Target, a ribonuclease from Nocardioides: MDHDGDTITLFGDDPSPSAVGSVATDETSDGVETGDIDPESGLPWVLQDELPVEAQATLALIDQGGPFPYPGKDGSTFGNFEGLLPDHPRGYYAEYTVITPGSSDRGARRIIAGDGGEYYWTEDHYESFARIARAAGTQQ

Starting binder, an antibody Fv: VH: QVQLVQSGAEVKKPGASVKVSCKAFGYIIAKRNTHWVRQAPGQGLEWVGWIRHADAKTNYAQKFQGRVTMTRDTSISTAYMELSRLRSDDTAVYYCARGLLGTDALDIWGQGTMVTVSS VL: DIQMTQSPSSVSASVGDRVTIACRASESISDALNWYQQRPGKAPQLLIYAAENLQSGVPSRFSGSGSGTDFTLTINSLQPEDFATYYCQQVYSDLLTFGGGTKLEIK

Folding the sequences together gives this model.
Amino acid sequence: MDHDGDTITLFGDDPSPSAVGSVATDETSDGVETGDIDPESGLPWVLQDELPVEAQATLALIDQGGPFPYPGKDGSTFGNFEGLLPDHPRGYYAEYTVITPGSSDRGARRIIAGDGGEYYWTEDHYESFARIARAAGTQQ
Amino acid sequence: QVQLVQSGAEVKKPGASVKVSCKAFGYIIAKRNTHWVRQAPGQGLEWVGWIRHADAKTNYAQKFQGRVTMTRDTSISTAYMELSRLRSDDTAVYYCARGLLGTDALDIWGQGTMVTVSS
Amino acid sequence: DIQMTQSPSSVSASVGDRVTIACRASESISDALNWYQQRPGKAPQLLIYAAENLQSGVPSRFSGSGSGTDFTLTINSLQPEDFATYYCQQVYSDLLTFGGGTKLEIK
């Protein structure tokens, strides 16, 4: 289910690697600060460690494949119909609930995972996004 | 509140063009999609196409390719649909509708614009 | 194009009845299926999105189910205001399509 053919070119994903130590890790987030603009998506960065603890917990669940709090909805396709994330074929993005403390429903918080290993954060139910800079050395 | 208000009814002759406007209130269209759906008298719903307001990308049903143009003016929160080379079987109510974020379900509909094509 | 077939095309029922309306896609659409209600002389209104999710403000007597090609809208304990035409719609492909509609009439 990998749809990385339309992936924005990353240093670790270039077509002709040479002396660059390119590995299949998310090196694009090295040295960024919250609020910096990711030129590939046009979205602001947000550091993983600055996310709410519930969002950090969701990232860990995604890394281990669950179990998810809303198993009928978590992991389902996110269509990106509004084009606020980079364009990719349907199926490239999956959505995951981030628990909102005190809410009796799913709330407005989500993490969107792309097949290329990128992650996006929304706290306003898809109205705006930030790209998540995952913590170095622990990302899977 | 949140609503879509469409331009008034039109009567056209075959071969003419019509341009229907759809003004949005209570939300920012620049980050949403607008769909156009028509319904001939006594018939079902027929999807015409959508416009993605962020970049003005459009997608039209094959039946309307070459005859429909969807545009928008985000500064006045308005979407447009123009249908050219009208025929009598284009007689229908034309609706605009807002795409629900993340699913593109049509959660807010305009009141509809009756377009009558007759000689 | 993905064809959407609704059945029945019409149904007569009484207040208090349980009604089910079927929608079949010509190919798998996962859960990318919406349901709309259209009362006579009115614009359609969204009932269900992504096969099973109730839109805000829709009464709980409405429910949706299904995945893949076969979908069902169920109305439990039919009310007078539920006499309308119901449409399914797929949003899986780039070329969206509606079903032909199911008219629900009072018996």

The site consists mostly of target loops, where the aromatic F81 and Y126 lie among acidic E82, D87 and E127 and basic K73 and R90. Binder residues carry H: (heavy chain) or L: (light chain), target residues have no prefix, and numbering runs sequentially along each chain. All structures and outcomes here are computed, not measured, and real binding may differ. Each round is compared with the parent, the best design so far.

## Round 1

Does H:T103K reduce binding to the target? No, predicted binding rises greatly. In CDR-H3, threonine only grazes F81, whereas lysine forms a salt bridge with E95 and rests against Y126. Its length and positive charge probably let it reach an acid that threonine cannot. This variant becomes the parent.

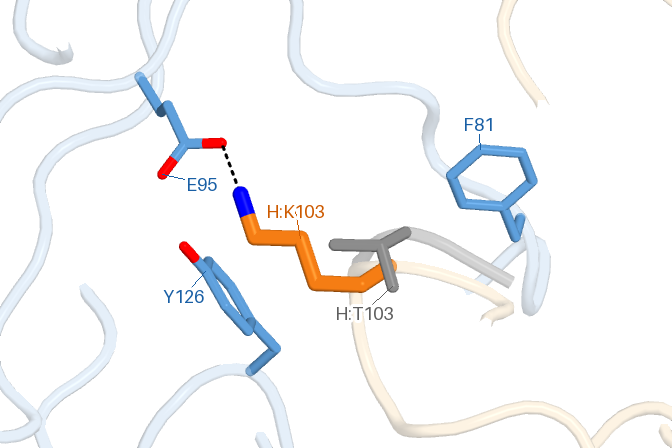
H:T103K with F81, E95 and Y126, showing the old side chain in gray, the new in orange and target residues in blue. In every panel, a dashed line is a polar contact in that particular model; a bond that most other predictions lack is treated as absent in the text.

## Round 2

Does L:Y92E improve complementarity at the interface? No, predicted binding is about the same. This CDR-L3 residue keeps its backbone hydrogen bond to R90 and adds a salt bridge to it. The cost of stripping water from the charges may cancel the gain. The parent stays.

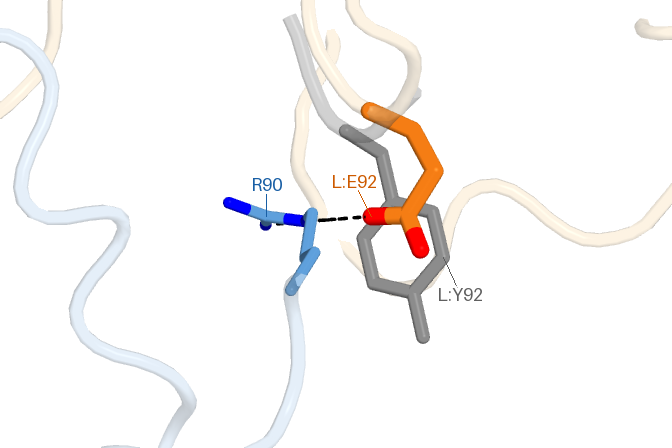
L:Y92E beside R90.

## Round 3

Does H:I29L help, hurt or make no difference? It hurts predicted binding. Neither side chain at this CDR-H1 position makes lasting contact with the target, so the contacts do not explain the loss.

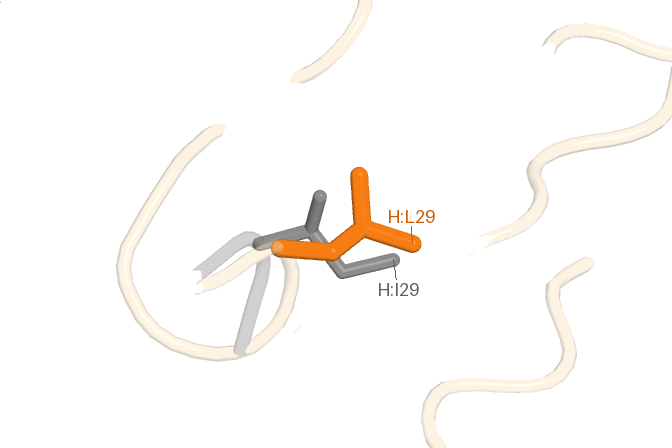
H:I29L, with the parent overlaid on the new pose and no target residue close enough to draw.

## Round 4

Imagine the parent with only H:L101H changed: how would its affinity compare? It is predicted to be much lower. The CDR-H3 leucine lies against E82 and E127, while histidine touches Y126 instead and H:K103 loses its own Y126 contact. New contacts from H:K31 and H:G102 do not compensate, suggesting that leucine's shape suits this spot better.

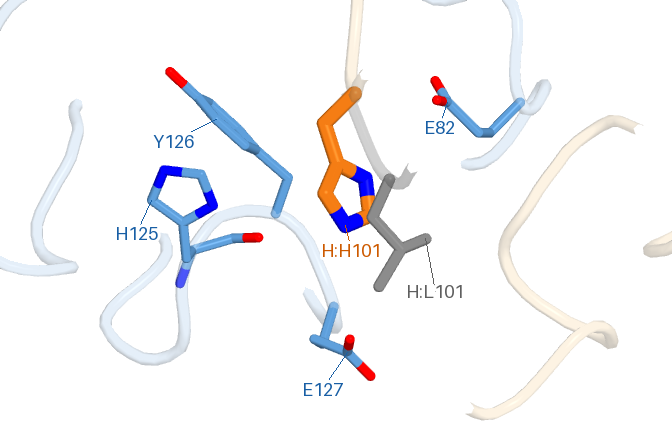
H:L101H with E82, H125, Y126 and E127.

## Round 5

Does H:G99Y make the antibody bind better? No, it is predicted to bind far worse. This CDR-H3 glycine has no stable target contact, and the tyrosine variant cannot be placed reliably. The loop may need glycine's small size or flexibility.

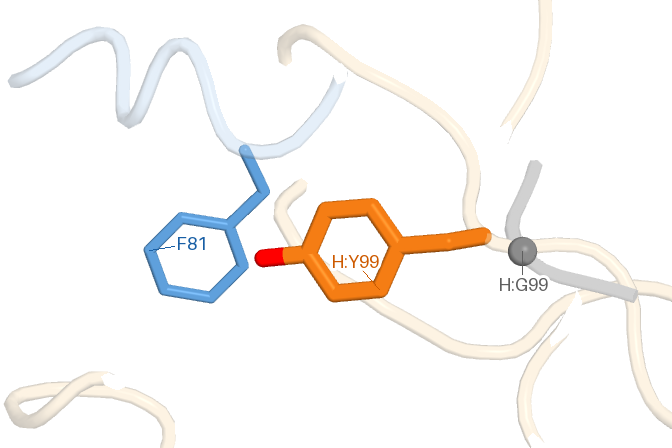
H:G99Y near F81.

## Round 6

Would L:E52M bind more weakly than the parent, or more strongly? Much more weakly, by prediction. The CDR-L2 glutamate lies against K73 and forms a salt bridge with it, while methionine touches G72. K73 also loses its bonds to L:D31 and L:A50, so this lysine seems to need acidic partners nearby.

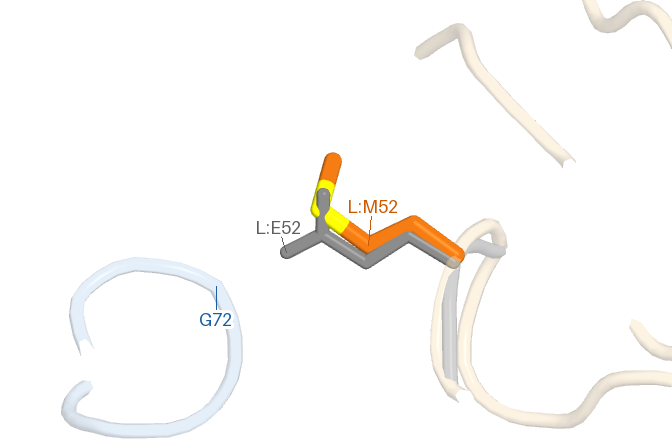
L:E52M near G72, with the parent overlaid on the new pose.

## Round 7

Does L:N53D reduce binding? No, it increases predicted binding. Asparagine in CDR-L2 only brushes K73, but the similarly sized aspartate forms a salt bridge, taking over from L:E52. The charge pairing may seat the light chain better, since L:S30 and L:Y92 gain contacts with T77, and L:V91 with F81. This variant becomes the parent.

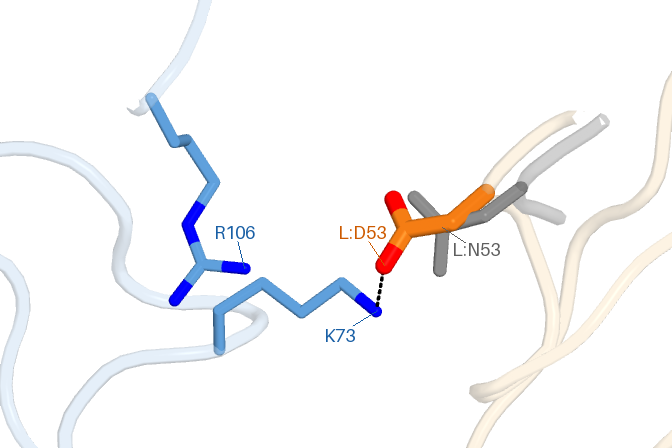
L:N53D with K73 and R106.

## Round 8

Does H:G102A improve the fit to the target? No, modelled binding worsens. Alanine keeps this CDR-H3 position's backbone hydrogen bond to E82 and adds contact with Y126. The contacts alone do not explain the drop, though even a methyl group may crowd the loop.

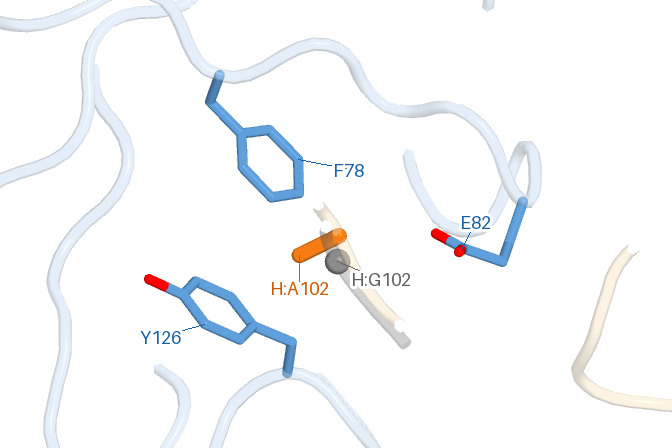
H:G102A with F78, E82 and Y126.

## Round 9

Is H:G102R helpful, harmful or neutral? It is very harmful to predicted binding. Glycine bonds to E82 through its backbone, but with arginine no dependable pose emerges. Taken with alanine, this suggests little room for a side chain.

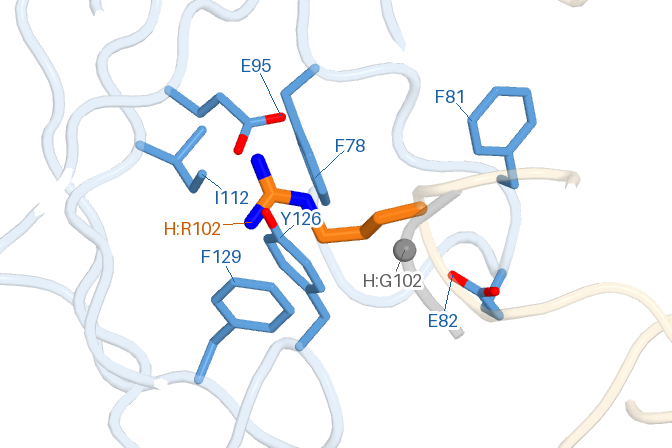
H:G102R overlaid on the parent's pose, among target residues including F78, F81, E82, E95 and Y126.

## Round 10

If only H:K103Y is changed, how does affinity compare? It is expected to be lower. Tyrosine keeps contact with Y126 and both touches and hydrogen-bonds to H125, but the E95 salt bridge disappears, as do light-chain contacts with T77. An aromatic ring apparently cannot replace the charge.

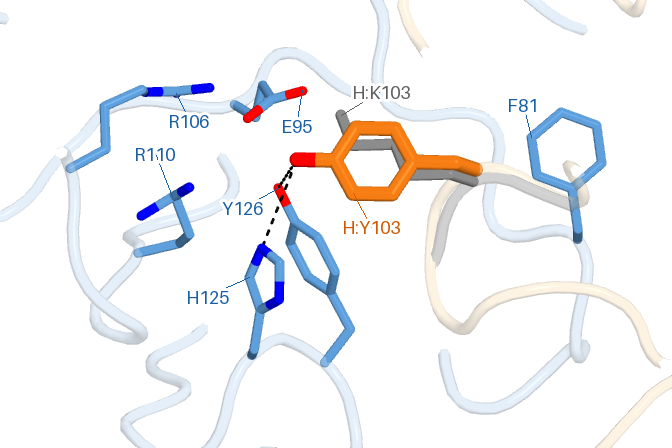
H:K103Y among target residues including E95, H125 and Y126.

## Round 11

Does H:L101I make binding any better? No, computed binding is far worse. Isoleucine still meets E82 and E127 and adds Y126, but the pose shifts. Although H:R32 gains a salt bridge to E127, H:K103 leaves Y126, L:S30 leaves T77 and L:V91 leaves F81. Branching closer to the backbone may force this rearrangement.

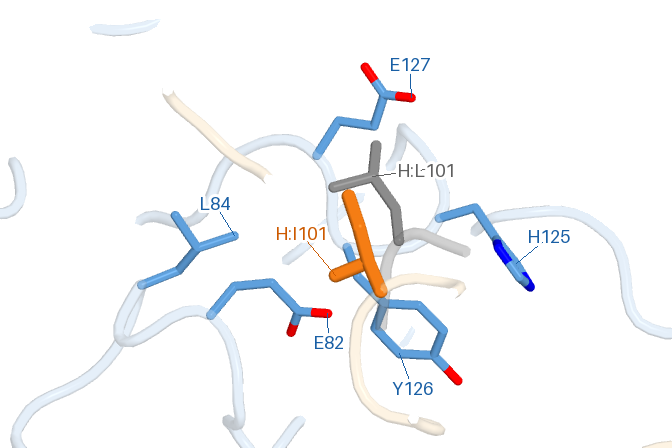
H:L101I with E82, L84, H125, Y126 and E127.

## Round 12

Would H:R52K weaken or strengthen binding? It is predicted to weaken it. The CDR-H2 arginine lies along E82 and G83 and forms a salt bridge with D87, whereas lysine merely skims F81. The charge is unchanged, so arginine's reach and flat guanidinium group probably matter.

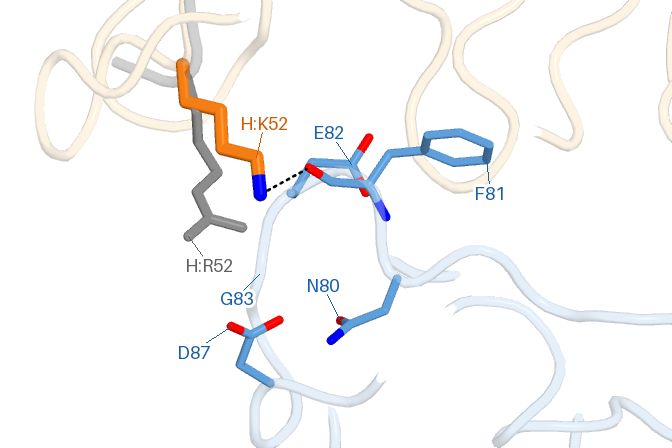
H:R52K with N80, F81, E82, G83 and D87.

## Round 13

Does H:K103D reduce binding? Yes, predicted binding falls sharply. Aspartate gives up E95 and Y126 for a glancing contact with F81, and light-chain contacts with T77 and F81 are lost. Like threonine and tyrosine, it cannot form a salt bridge with E95, and it may also be repelled.

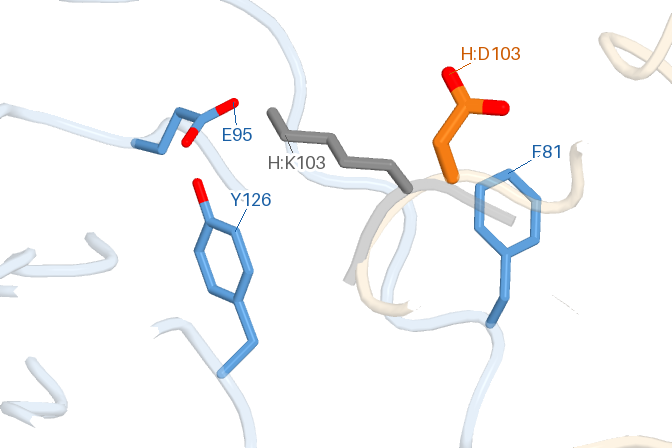
H:K103D with F81, E95 and Y126.

## Round 14

Does L:V91F improve complementarity? No, modelled binding worsens greatly. Both side chains in CDR-L3 rest on F81, but with phenylalanine, L:S30 and L:Y92 lose T77. The larger ring may push the neighboring light-chain residues away.

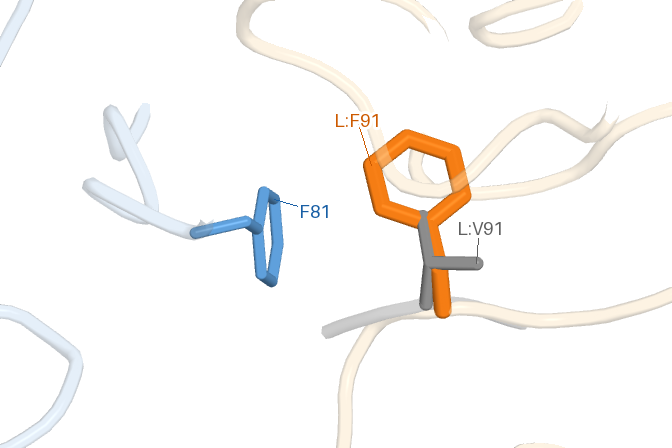
L:V91F beside F81.

## Round 15

Does H:H53R/L:S30E help, hurt or do neither? It helps predicted binding. In CDR-H2, histidine has no lasting contact, while arginine lies against E82 and L84 and hydrogen-bonds to the E127 backbone. Next door, H:A54 gains contacts with E82 and G83.

In CDR-L1, serine bonds to the T77 backbone, while glutamate bonds to T77 and forms a salt bridge with R90. Both longer side chains seem to reach new partners, but neither is tested alone, so the credit belongs to the pair. This variant becomes the parent.

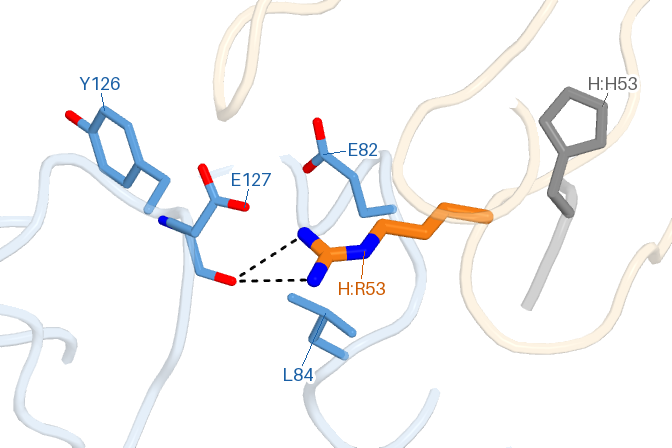
H:H53R with E82, L84, Y126 and E127, with the parent overlaid on the new pose.

## Round 16

Picture the parent with H:D55F/L:D31Y: how would its affinity compare? It is predicted to be lower. Neither aspartate, in CDR-H2 and CDR-L1, steadily touches the target. Phenylalanine reaches G12 and tyrosine G72, but L:E30 loses its R90 salt bridge. Contact with glycines may be a poor exchange, though neither mutation can be blamed alone.

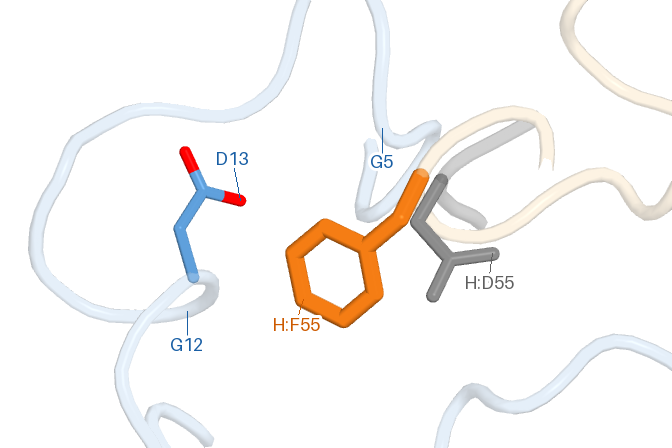
H:D55F with G5, G12 and D13, with the parent overlaid on the new pose.

## Round 17

Does H:L101T/L:Y92R make the antibody bind better? No, it is expected to bind worse. Threonine trades leucine's E82 contact for Y126 and a hydrogen bond to E127. Arginine touches R90 as tyrosine does and adds T77, but it brings like charges together, and the L:E30 salt bridge to R90 is lost. Either mutation could be responsible.

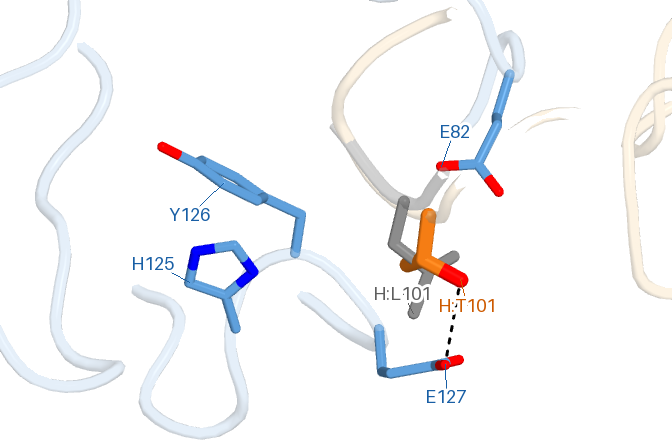
H:L101T with E82, H125, Y126 and E127.

## What the predictions favor

The best design carries H:H53R/H:T103K/L:S30E/L:N53D. It is predicted to bind far better than the start, with a confidently modelled interface.

Its sequence: VH: QVQLVQSGAEVKKPGASVKVSCKAFGYIIAKRNTHWVRQAPGQGLEWVGWIRRADAKTNYAQKFQGRVTMTRDTSISTAYMELSRLRSDDTAVYYCARGLLGKDALDIWGQGTMVTVSS VL: DIQMTQSPSSVSASVGDRVTIACRASESIEDALNWYQQRPGKAPQLLIYAAEDLQSGVPSRFSGSGSGTDFTLTINSLQPEDFATYYCQQVYSDLLTFGGGTKLEIK

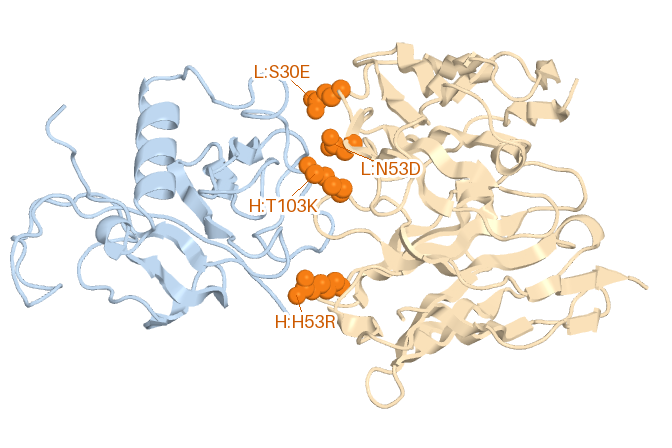
The whole complex, with the target pale blue, the binder pale orange and side chains that differ from the start as orange spheres.

The predictions favor matched charges: lysine at H:103 for E95, arginine at H:52 for D87, and acidic CDR-L2 residues, including L:D53, for K73. As a pair, they also favor arginine at H:53 against E82 and L84 and glutamate at L:30 for R90.

Between these, shape appears decisive, with leucine preferred at H:101 against E82 and E127, valine at L:91 against F81, and glycine at H:99 and H:102. The predictions argue against adding bulk at the valine or glycines, removing or reversing the charge at H:103, and assuming that leucine and isoleucine, or arginine and lysine, are interchangeable.